Q: A phenylalanine sits amid the helical surface of this site, with aliphatic and charged side chains around it. The target is a DUF1722 domain-containing protein from Methanolobus: MKSSVDFIDVCPECEIGLGVPRDPIRIVLEGEKKLVQPATGQDLTQKMKRFARSYLENLDDFDGFVLKSRSPSCGIGNTKIYPDAEGTTCLDRRVNGFFADIVTDNYSHLPSMGDEQLDDILLRNHFLTTIFTLASFREMSSSVSMRSLIEYHTCNKLLFMSYNKNILTRMGNVVANREGLPAEEVFALYLDLLTELLSKPSQTGSTIDAMMHAFGYLSRYLGAQDKFIFLQQLQQYREDVSVLFSLKEKLMSWALHFDVDYISNQTFFRPYPQELVLR

The starting design is a 93-residue minibinder: SDRAVRMAKKTVRELEEKYGDYLSEEDARELGIVKALVYKQIDRVERGIDVDDAIGRLHIDLHMFKLYVKDAVDEEGRRDAERRFEGFVRALQ

A model of the two together, with the target as the first chain:
């Protein structure tokens, strides 16, 4: 369990009355997608849908979903669908479970991930970055202050550049607010762009651009050998993404040493709590 | 990629002509090494050798070339160097 994260656990199958242990359930295609329990003959489709909608509507603030992979209730694009309750061969292995459908249909602005995907370091980093970046925005937005938005934007510029420079530019235009819109409208427009920005993982090329921008604030303080070594490490990163951590550490060390607060304050270098950085 | 190569050559030539004398002897030596790396990647692109890799390396090498220049000049020169580099970046698209 991660001590930096509040978990709200739910077992949809228990909540609709199946118990533990229980007879298996599966998704079948009988005209339409249905959730059935072969041993009892029950059609659980409407029970699951009602539970999912009611449960999620009654939750307070939350920032993301971790869903059990391959579950007929919770699987995200990795669950089997069968032609009937009795068959041994599935029609497809890439459908959503019924709870997952409600999450993806009604909460698409929040990140969701299968529990097995969190073993992939890149997917894990993106998921945690998205959760903490959105949570930070929600916390900042409680006062709806343009000053707070400007500060938020400033601290996240390199992180956002590592995702999409075009969207970052559009976000900067919203913050500039040359038309003088009310702060509430500016926040809503900004959140739409932020959600779009975080909808896809960061890209190696954009991450290099962000690191080169950070380096541009530091290079005047460095000797030529340090500049050249950093260049070589950036070229290595293109071929080996594991180099990223040491590059970020080097940039942060220089920013702290030379007292370059704009760079040392960037969430790019620690987008989520350090104790969540694992293998 | 013909346009990217032309812009890379133009960028190196123009920055060196306008701002080369502003660099210290040490920085000018190191800029010469980076220039050689830029032209190595240009040669790979022109010969069709591993072109995607060559373009990726060229982008980083030319960015570093620009930073050596920007560190040696005033604010006007820094903006000019950045503008010329962005012309190369547009040619990559």
């Amino acid at each position: 369990m991660k001590s930096s994260v509040d978990f709200i656990d739910v077992c949809p199958e228990c909540e609709i009355g199946l118990g533990v242990p229980r007879d298996p359930i599966r998704i079948v295609l009988e005209g339409e997608k249905k959730l059935v329990q072969p041993a009892t003959g029950q059609d659980l489709t409407q029970k699951m849908k009602r539970f999912a909608r009611s449960y999620l509507e009654n939750l307070d603030d939350f920032d993301g979903f971790v869903l059990k992979s391959r579950s007929p209730s919770c699987g995200i694009g990795n669950t089997k669908i069968y032609p009937d309750a009795e068959g041994t061969t599935c029609l497809d292995r890439r459908v959503n479970g019924f709870f997952a459908d409600i999450v993806t249909d009604n909460y698409s602005h929040l990140p969701s991930m299968g529990d097995e995907q969190l073993d992939d370091i890149l997917l894990r980093n993106h998921f945690l970055t998205t959760i903490f970046t959105l949570a930070s925005f929600r916390e900042m937005s409680s006062s709806v202050s343009m000053r707070s938005l400007i500060e938020y934007h400033t601290c996240n510029k390199l992180l956002f550049m590592s995702y999409n420079k075009n969207i970052l530019t559009r976000m900067g235009n919203v913050v500039a607010n040359r038309e003088g819109l009310p702060a509430e409208e500016v926040f809503a427009l900004y959140l739409d762009l932020l959600t779009e920005l975080l909808s896809k993982p960061s890209q190696t090329g954009s991450t290099i651009d962000a690191m080169m921008h950070a380096f541009g604030y530091l290079s005047r303080y460095l000797g030529a050998q340090d500049k050249f070594i950093f260049l070589q490490q950036l070229q290595q990163y293109r071929e080996d993404v594991s180099v990223l951590f040491s590059l970020k550490e080097k940039l942060m060390s220089w920013a702290l040493h030379f007292d370059v607060d704009y760079i040392s304050n960037q969430t790019f270098f620690r987008p989520y709590p350090q104790e969540l950085v694992l293998r | 990629s013909d346009r990217a190569v032309r812009m890379a050559k133009k960028t190196v030539r123009e920055l060196e002509e306008k701002y080369g004398d502003y660099l210290s002897e040490e920085d000018a030596r190191e800029l010469g090494i980076v220039k050689a790396l830029v032209y190595k990647q240009i040669d790979r692109v022109e010969r069709g050798i591993d072109v995607d890799d060559a373009i990726g390396r060229l982008h980083i090498d030319l960015h570093m070339f620009k930073l050596y220049v920007k560190d040696a000049v005033d604010e006007e020169g820094r903006r000019d160097a950045e503008r010329r580099f962005e012309g190369f970046v547009r040619a990559l698209q």

How do the two meet?

A: All structures and effects on binding described here are computed predictions, not laboratory measurements. The binder's second helix touches that phenylalanine, target Phe228, while its third helix runs along target residues from Ile208 to Glu239. Throughout, three-digit positions belong to the target and lower ones to the binder. Each substitution is made in the template, the best design so far.

Q: What does Ile60→Thr do?

A: Ile60, on the third helix, nestles among target Ile208, Leu231, Leu234, Gln235 and Arg238. Threonine is predicted to weaken binding greatly, and the template stays. No reliable binding arrangement emerges, probably because a smaller, polar side chain suits this largely hydrophobic pocket poorly.

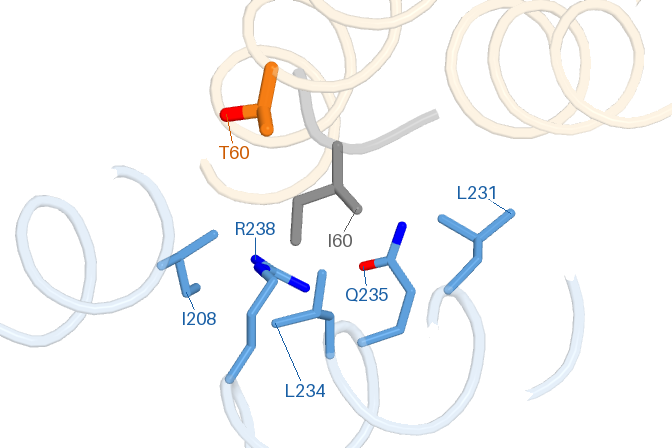
Ile60→Thr laid onto the template's pose, with the old side chain gray, the new one orange, and target Ile208, Leu231, Leu234, Gln235 and Arg238 blue. Throughout, dashed lines are the polar contacts of just the one model drawn; the discussion ignores those that don't recur across predictions.

Q: And Ile60→Val, in the same pocket?

A: This design is inferior by the score and is set aside. Its placement on the target is also uncertain. Valine is hydrophobic but one carbon smaller, which suggests that filling the pocket matters as well as being nonpolar.

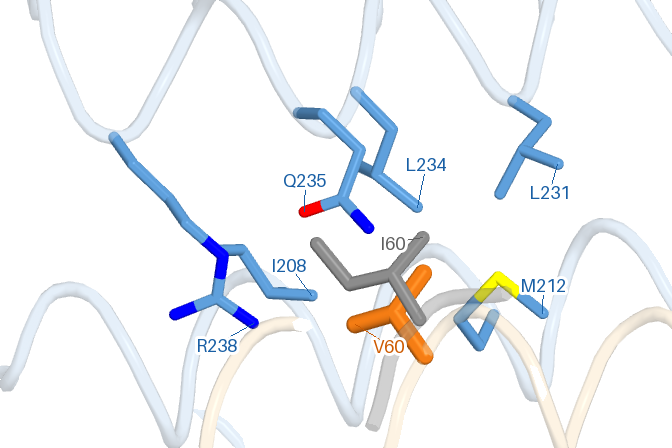
Ile60→Val among target Ile208, Met212, Leu231, Leu234, Gln235 and Arg238.

Q: What about Glu30→Asp?

A: Glu30, on the second helix, rests against target Ala224. The modelled interface improves, and this design becomes the template. Asp30 still touches Ala224, while binder His59 and Ile60 gain contact with target Met212. The shorter side chain may let the binder settle differently, though the local contact offers no clear explanation.

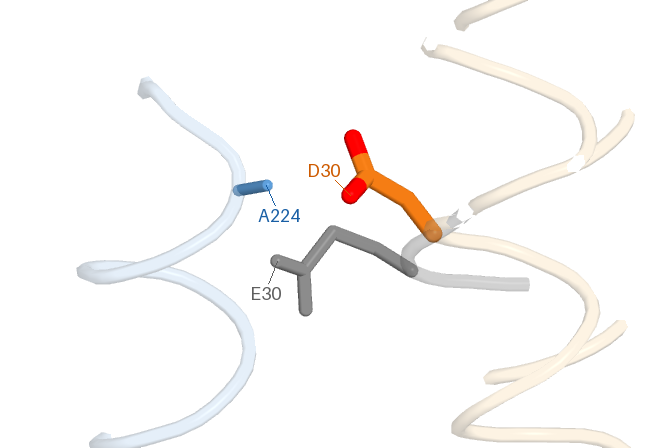
Glu30→Asp beside target Ala224.

Q: How does Ile33→Lys fare?

A: In the template, Ile33 on the second helix only grazes target Phe228. Lysine is predicted to strengthen binding and is carried forward with Asp30. Lys33 lies against Phe228, plausibly because its long hydrocarbon stem reaches the ring. Elsewhere, binder Glu86 gains a salt bridge to target Lys165, while Leu37 loses Phe228 and His59 loses its hydrogen bond to Asp209 and its packing with Met212.

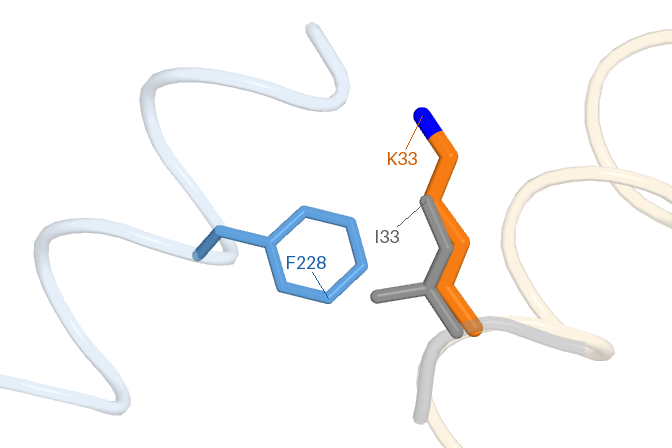
Ile33→Lys next to target Phe228.

Q: What happens with Leu67→Arg?

A: Leu67, on the third helix, covers target Phe215 and Gly216. The substitution is predicted to be severely damaging and is not kept. The binder cannot be placed with confidence, and a likely cause is the cost of burying a long, charged side chain against a nonpolar patch.

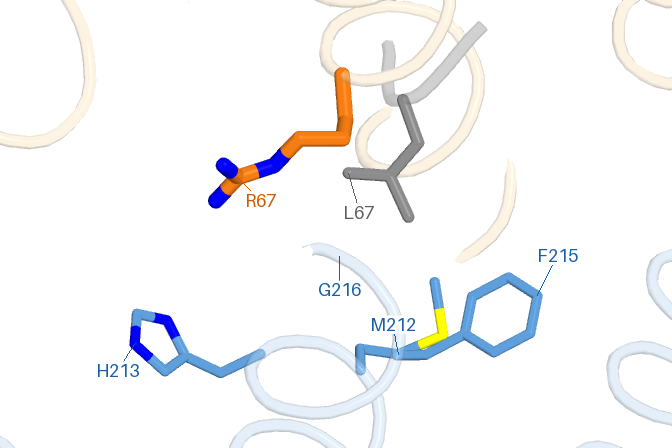
Leu67→Arg overlaid on the template's pose, near target Met212, His213, Phe215 and Gly216.

Q: And His63→Gln?

A: His63, also on the third helix, leans on target Met212. The score is essentially level, so the template stands. Gln63 hydrogen-bonds to target Asp209 instead, as does binder His59. Leu37 regains Phe228 and Met64 reaches Met212, but the Glu86 salt bridge disappears. These gains and losses may cancel.

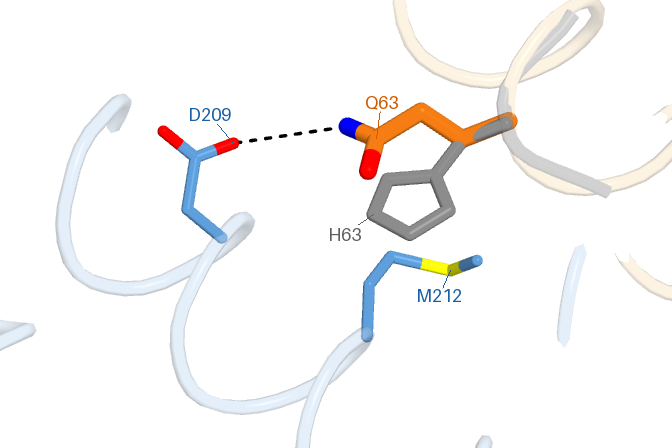
His63→Gln with target Asp209 and Met212.

Q: What follows from Glu86→Ser?

A: Glu86, late in the third helix, makes that salt bridge to target Lys165. Serine is predicted to be tolerated, without displacing the template. It has no consistent target contact, so the bridge probably contributes little, as is common for exposed ion pairs.

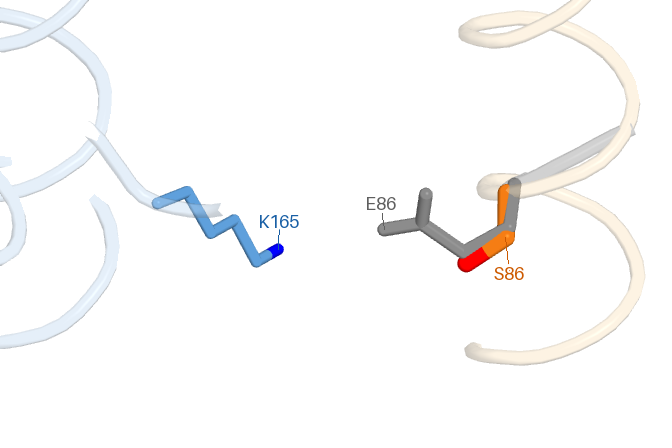
Glu86→Ser and target Lys165.

Q: How about His59→Arg?

A: His59, on the third helix, just brushes target Asp209. Predicted binding hardly changes, and histidine stays. Arg59 does form a salt bridge with Asp209, but the cost of taking both charges out of water may offset their attraction.

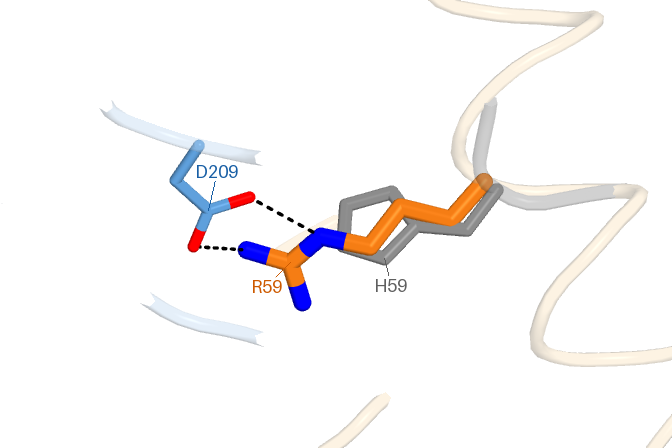
His59→Arg near target Asp209.

Q: What does Asp30→Phe do?

A: In the current template, Asp30 makes only glancing contact with target Ala224 and Phe228. This design is superior by the score and becomes the template, retaining Lys33. Phe30 packs against both target residues, Leu37 returns to Phe228 and Met64 gains Met212, while the Glu86 bridge is lost. An aromatic ring likely suits this nonpolar surface better than either acidic side chain.

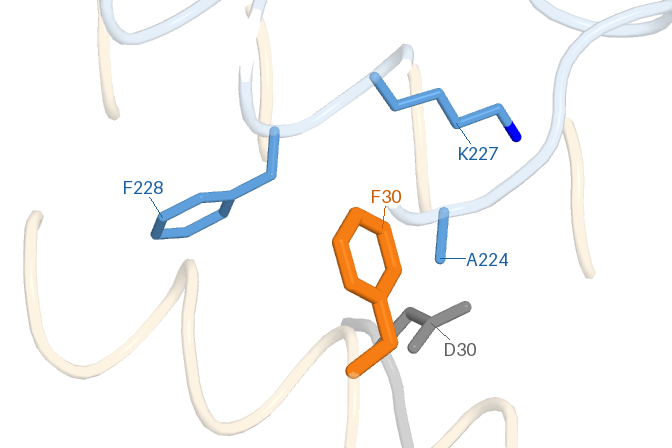
Asp30→Phe with target Ala224, Lys227 and Phe228.

Q: And Asp71→Leu?

A: Asp71, on the third helix, touches target Ser219 and Arg220, hydrogen-bonds to the serine and forms a salt bridge with Lys227. The modelled interface deteriorates sharply, so aspartate remains. No dependable pose is found, presumably because leucine can supply neither the hydrogen bond nor the charge that this polar spot accommodates.

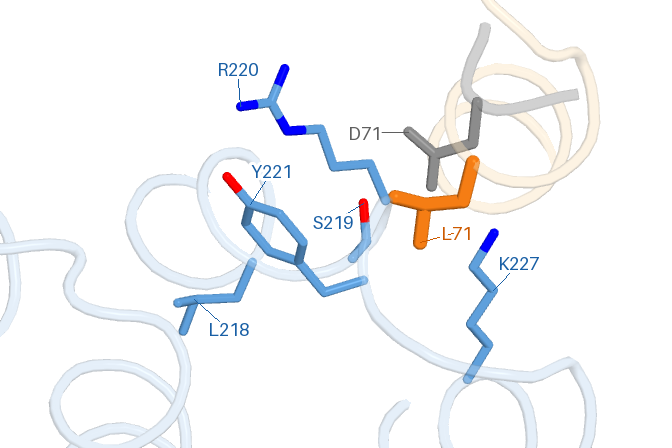
Asp71→Leu superimposed on the template's pose, near target Ser219, Arg220 and Lys227.

Q: What about Asp2→Arg?

A: Asp2, on the first helix, has no lasting contact with the target. The charge reversal is predicted to be neutral, leaving the template as it is. Arg2 finds no partner either, apparently being too far from the interface.

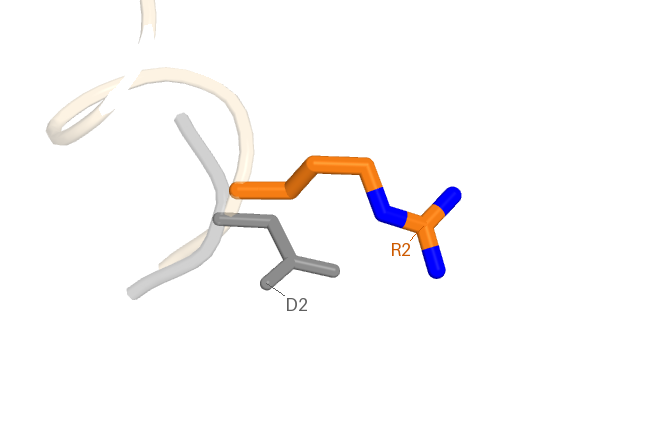
Asp2→Arg, with no target residue near enough to draw.

Q: How does Leu37→Trp fare?

A: Leu37, on the second helix, sits against target Phe228. Tryptophan is far inferior by the score and is dropped. It still touches Phe228, but binder Val34 loses that ring and Met64 loses target Met212. The bulky indole may wedge the surfaces apart.

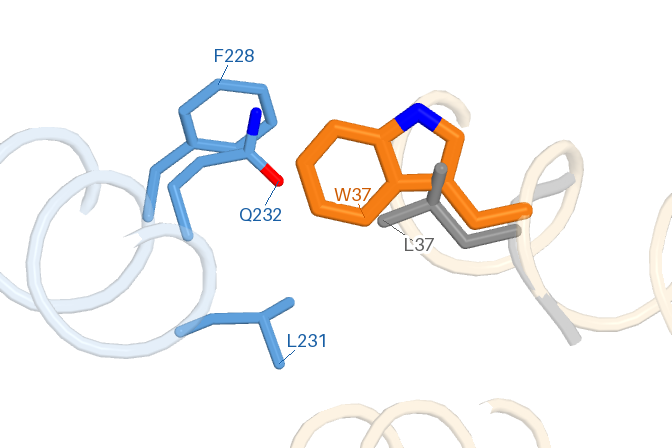
Leu37→Trp beside target Phe228, Leu231 and Gln232.

Q: What happens with Asp53→Gln?

A: Asp53, on the third helix, holds target Arg238 through a salt bridge and a backbone hydrogen bond. The design scores about the same, and the template is retained. Gln53 merely skims Arg238 and Glu239, suggesting that this charge pair is dispensable.

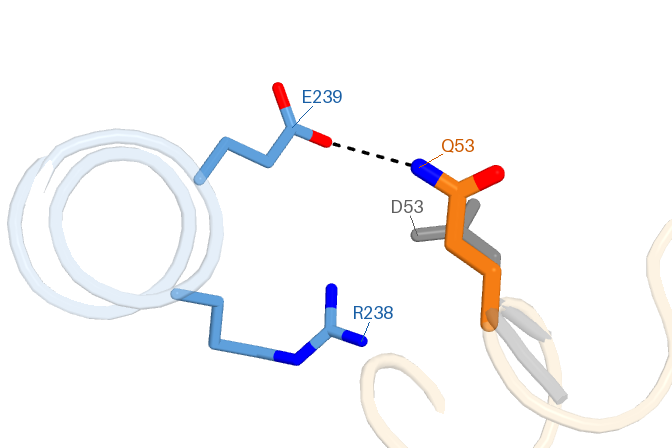
Asp53→Gln with target Arg238 and Glu239.

Q: And His63→Tyr?

A: His63 still contacts target Met212 in the template. Tyrosine is predicted to be tolerated but brings no clear advantage, so it is not adopted. Tyr63 keeps the packing and hydrogen-bonds to the Met212 backbone, while binder Met64 loses that residue, perhaps an even trade.

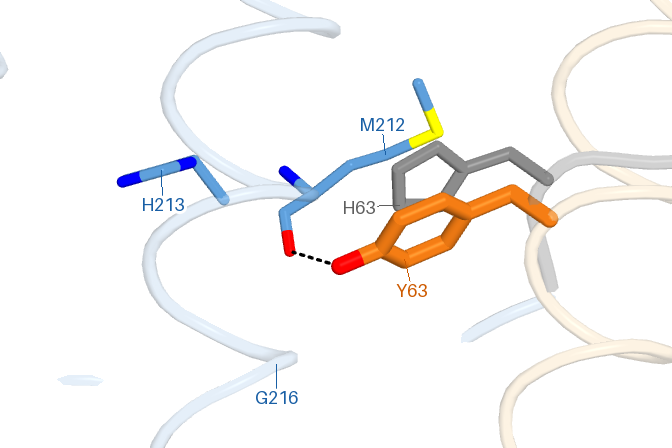
His63→Tyr near target Met212, His213 and Gly216.

Q: Which design is best overall?

A: The one carrying Glu30→Phe/Ile33→Lys relative to the start. It is far superior to the starting design by the score, and its interface is predicted with confidence: SDRAVRMAKKTVRELEEKYGDYLSEEDARFLGKVKALVYKQIDRVERGIDVDDAIGRLHIDLHMFKLYVKDAVDEEGRRDAERRFEGFVRALQ

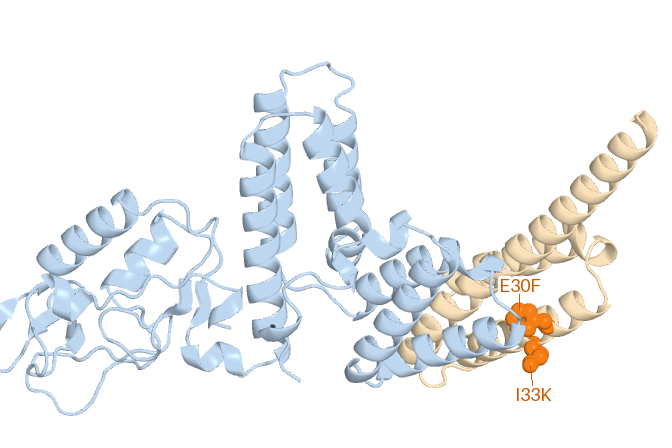
The final complex, with the target pale blue, the binder pale orange and the side chains that differ from the start as orange spheres.

Q: What does this target want from a binder?

A: On the binder's third helix, the predictions favor isoleucine at 60 to fill the pocket by target Ile208, Leu231 and Leu234, leucine at 67 over Phe215 and Gly216, and aspartate at 71 for Ser219 and Lys227. On the second helix, they favor surrounding target Phe228 with an aromatic ring at 30, a long lysine at 33 and a moderately sized leucine at 37.

The substitutions tried at binder positions 2, 53, 59, 63 and 86 make little predicted difference, even when they add or remove a polar bond. What to avoid, by the same predictions, is a smaller or polar residue at 60, a charged one like arginine at 67, a hydrophobic replacement at 71 and the bulk of tryptophan at 37.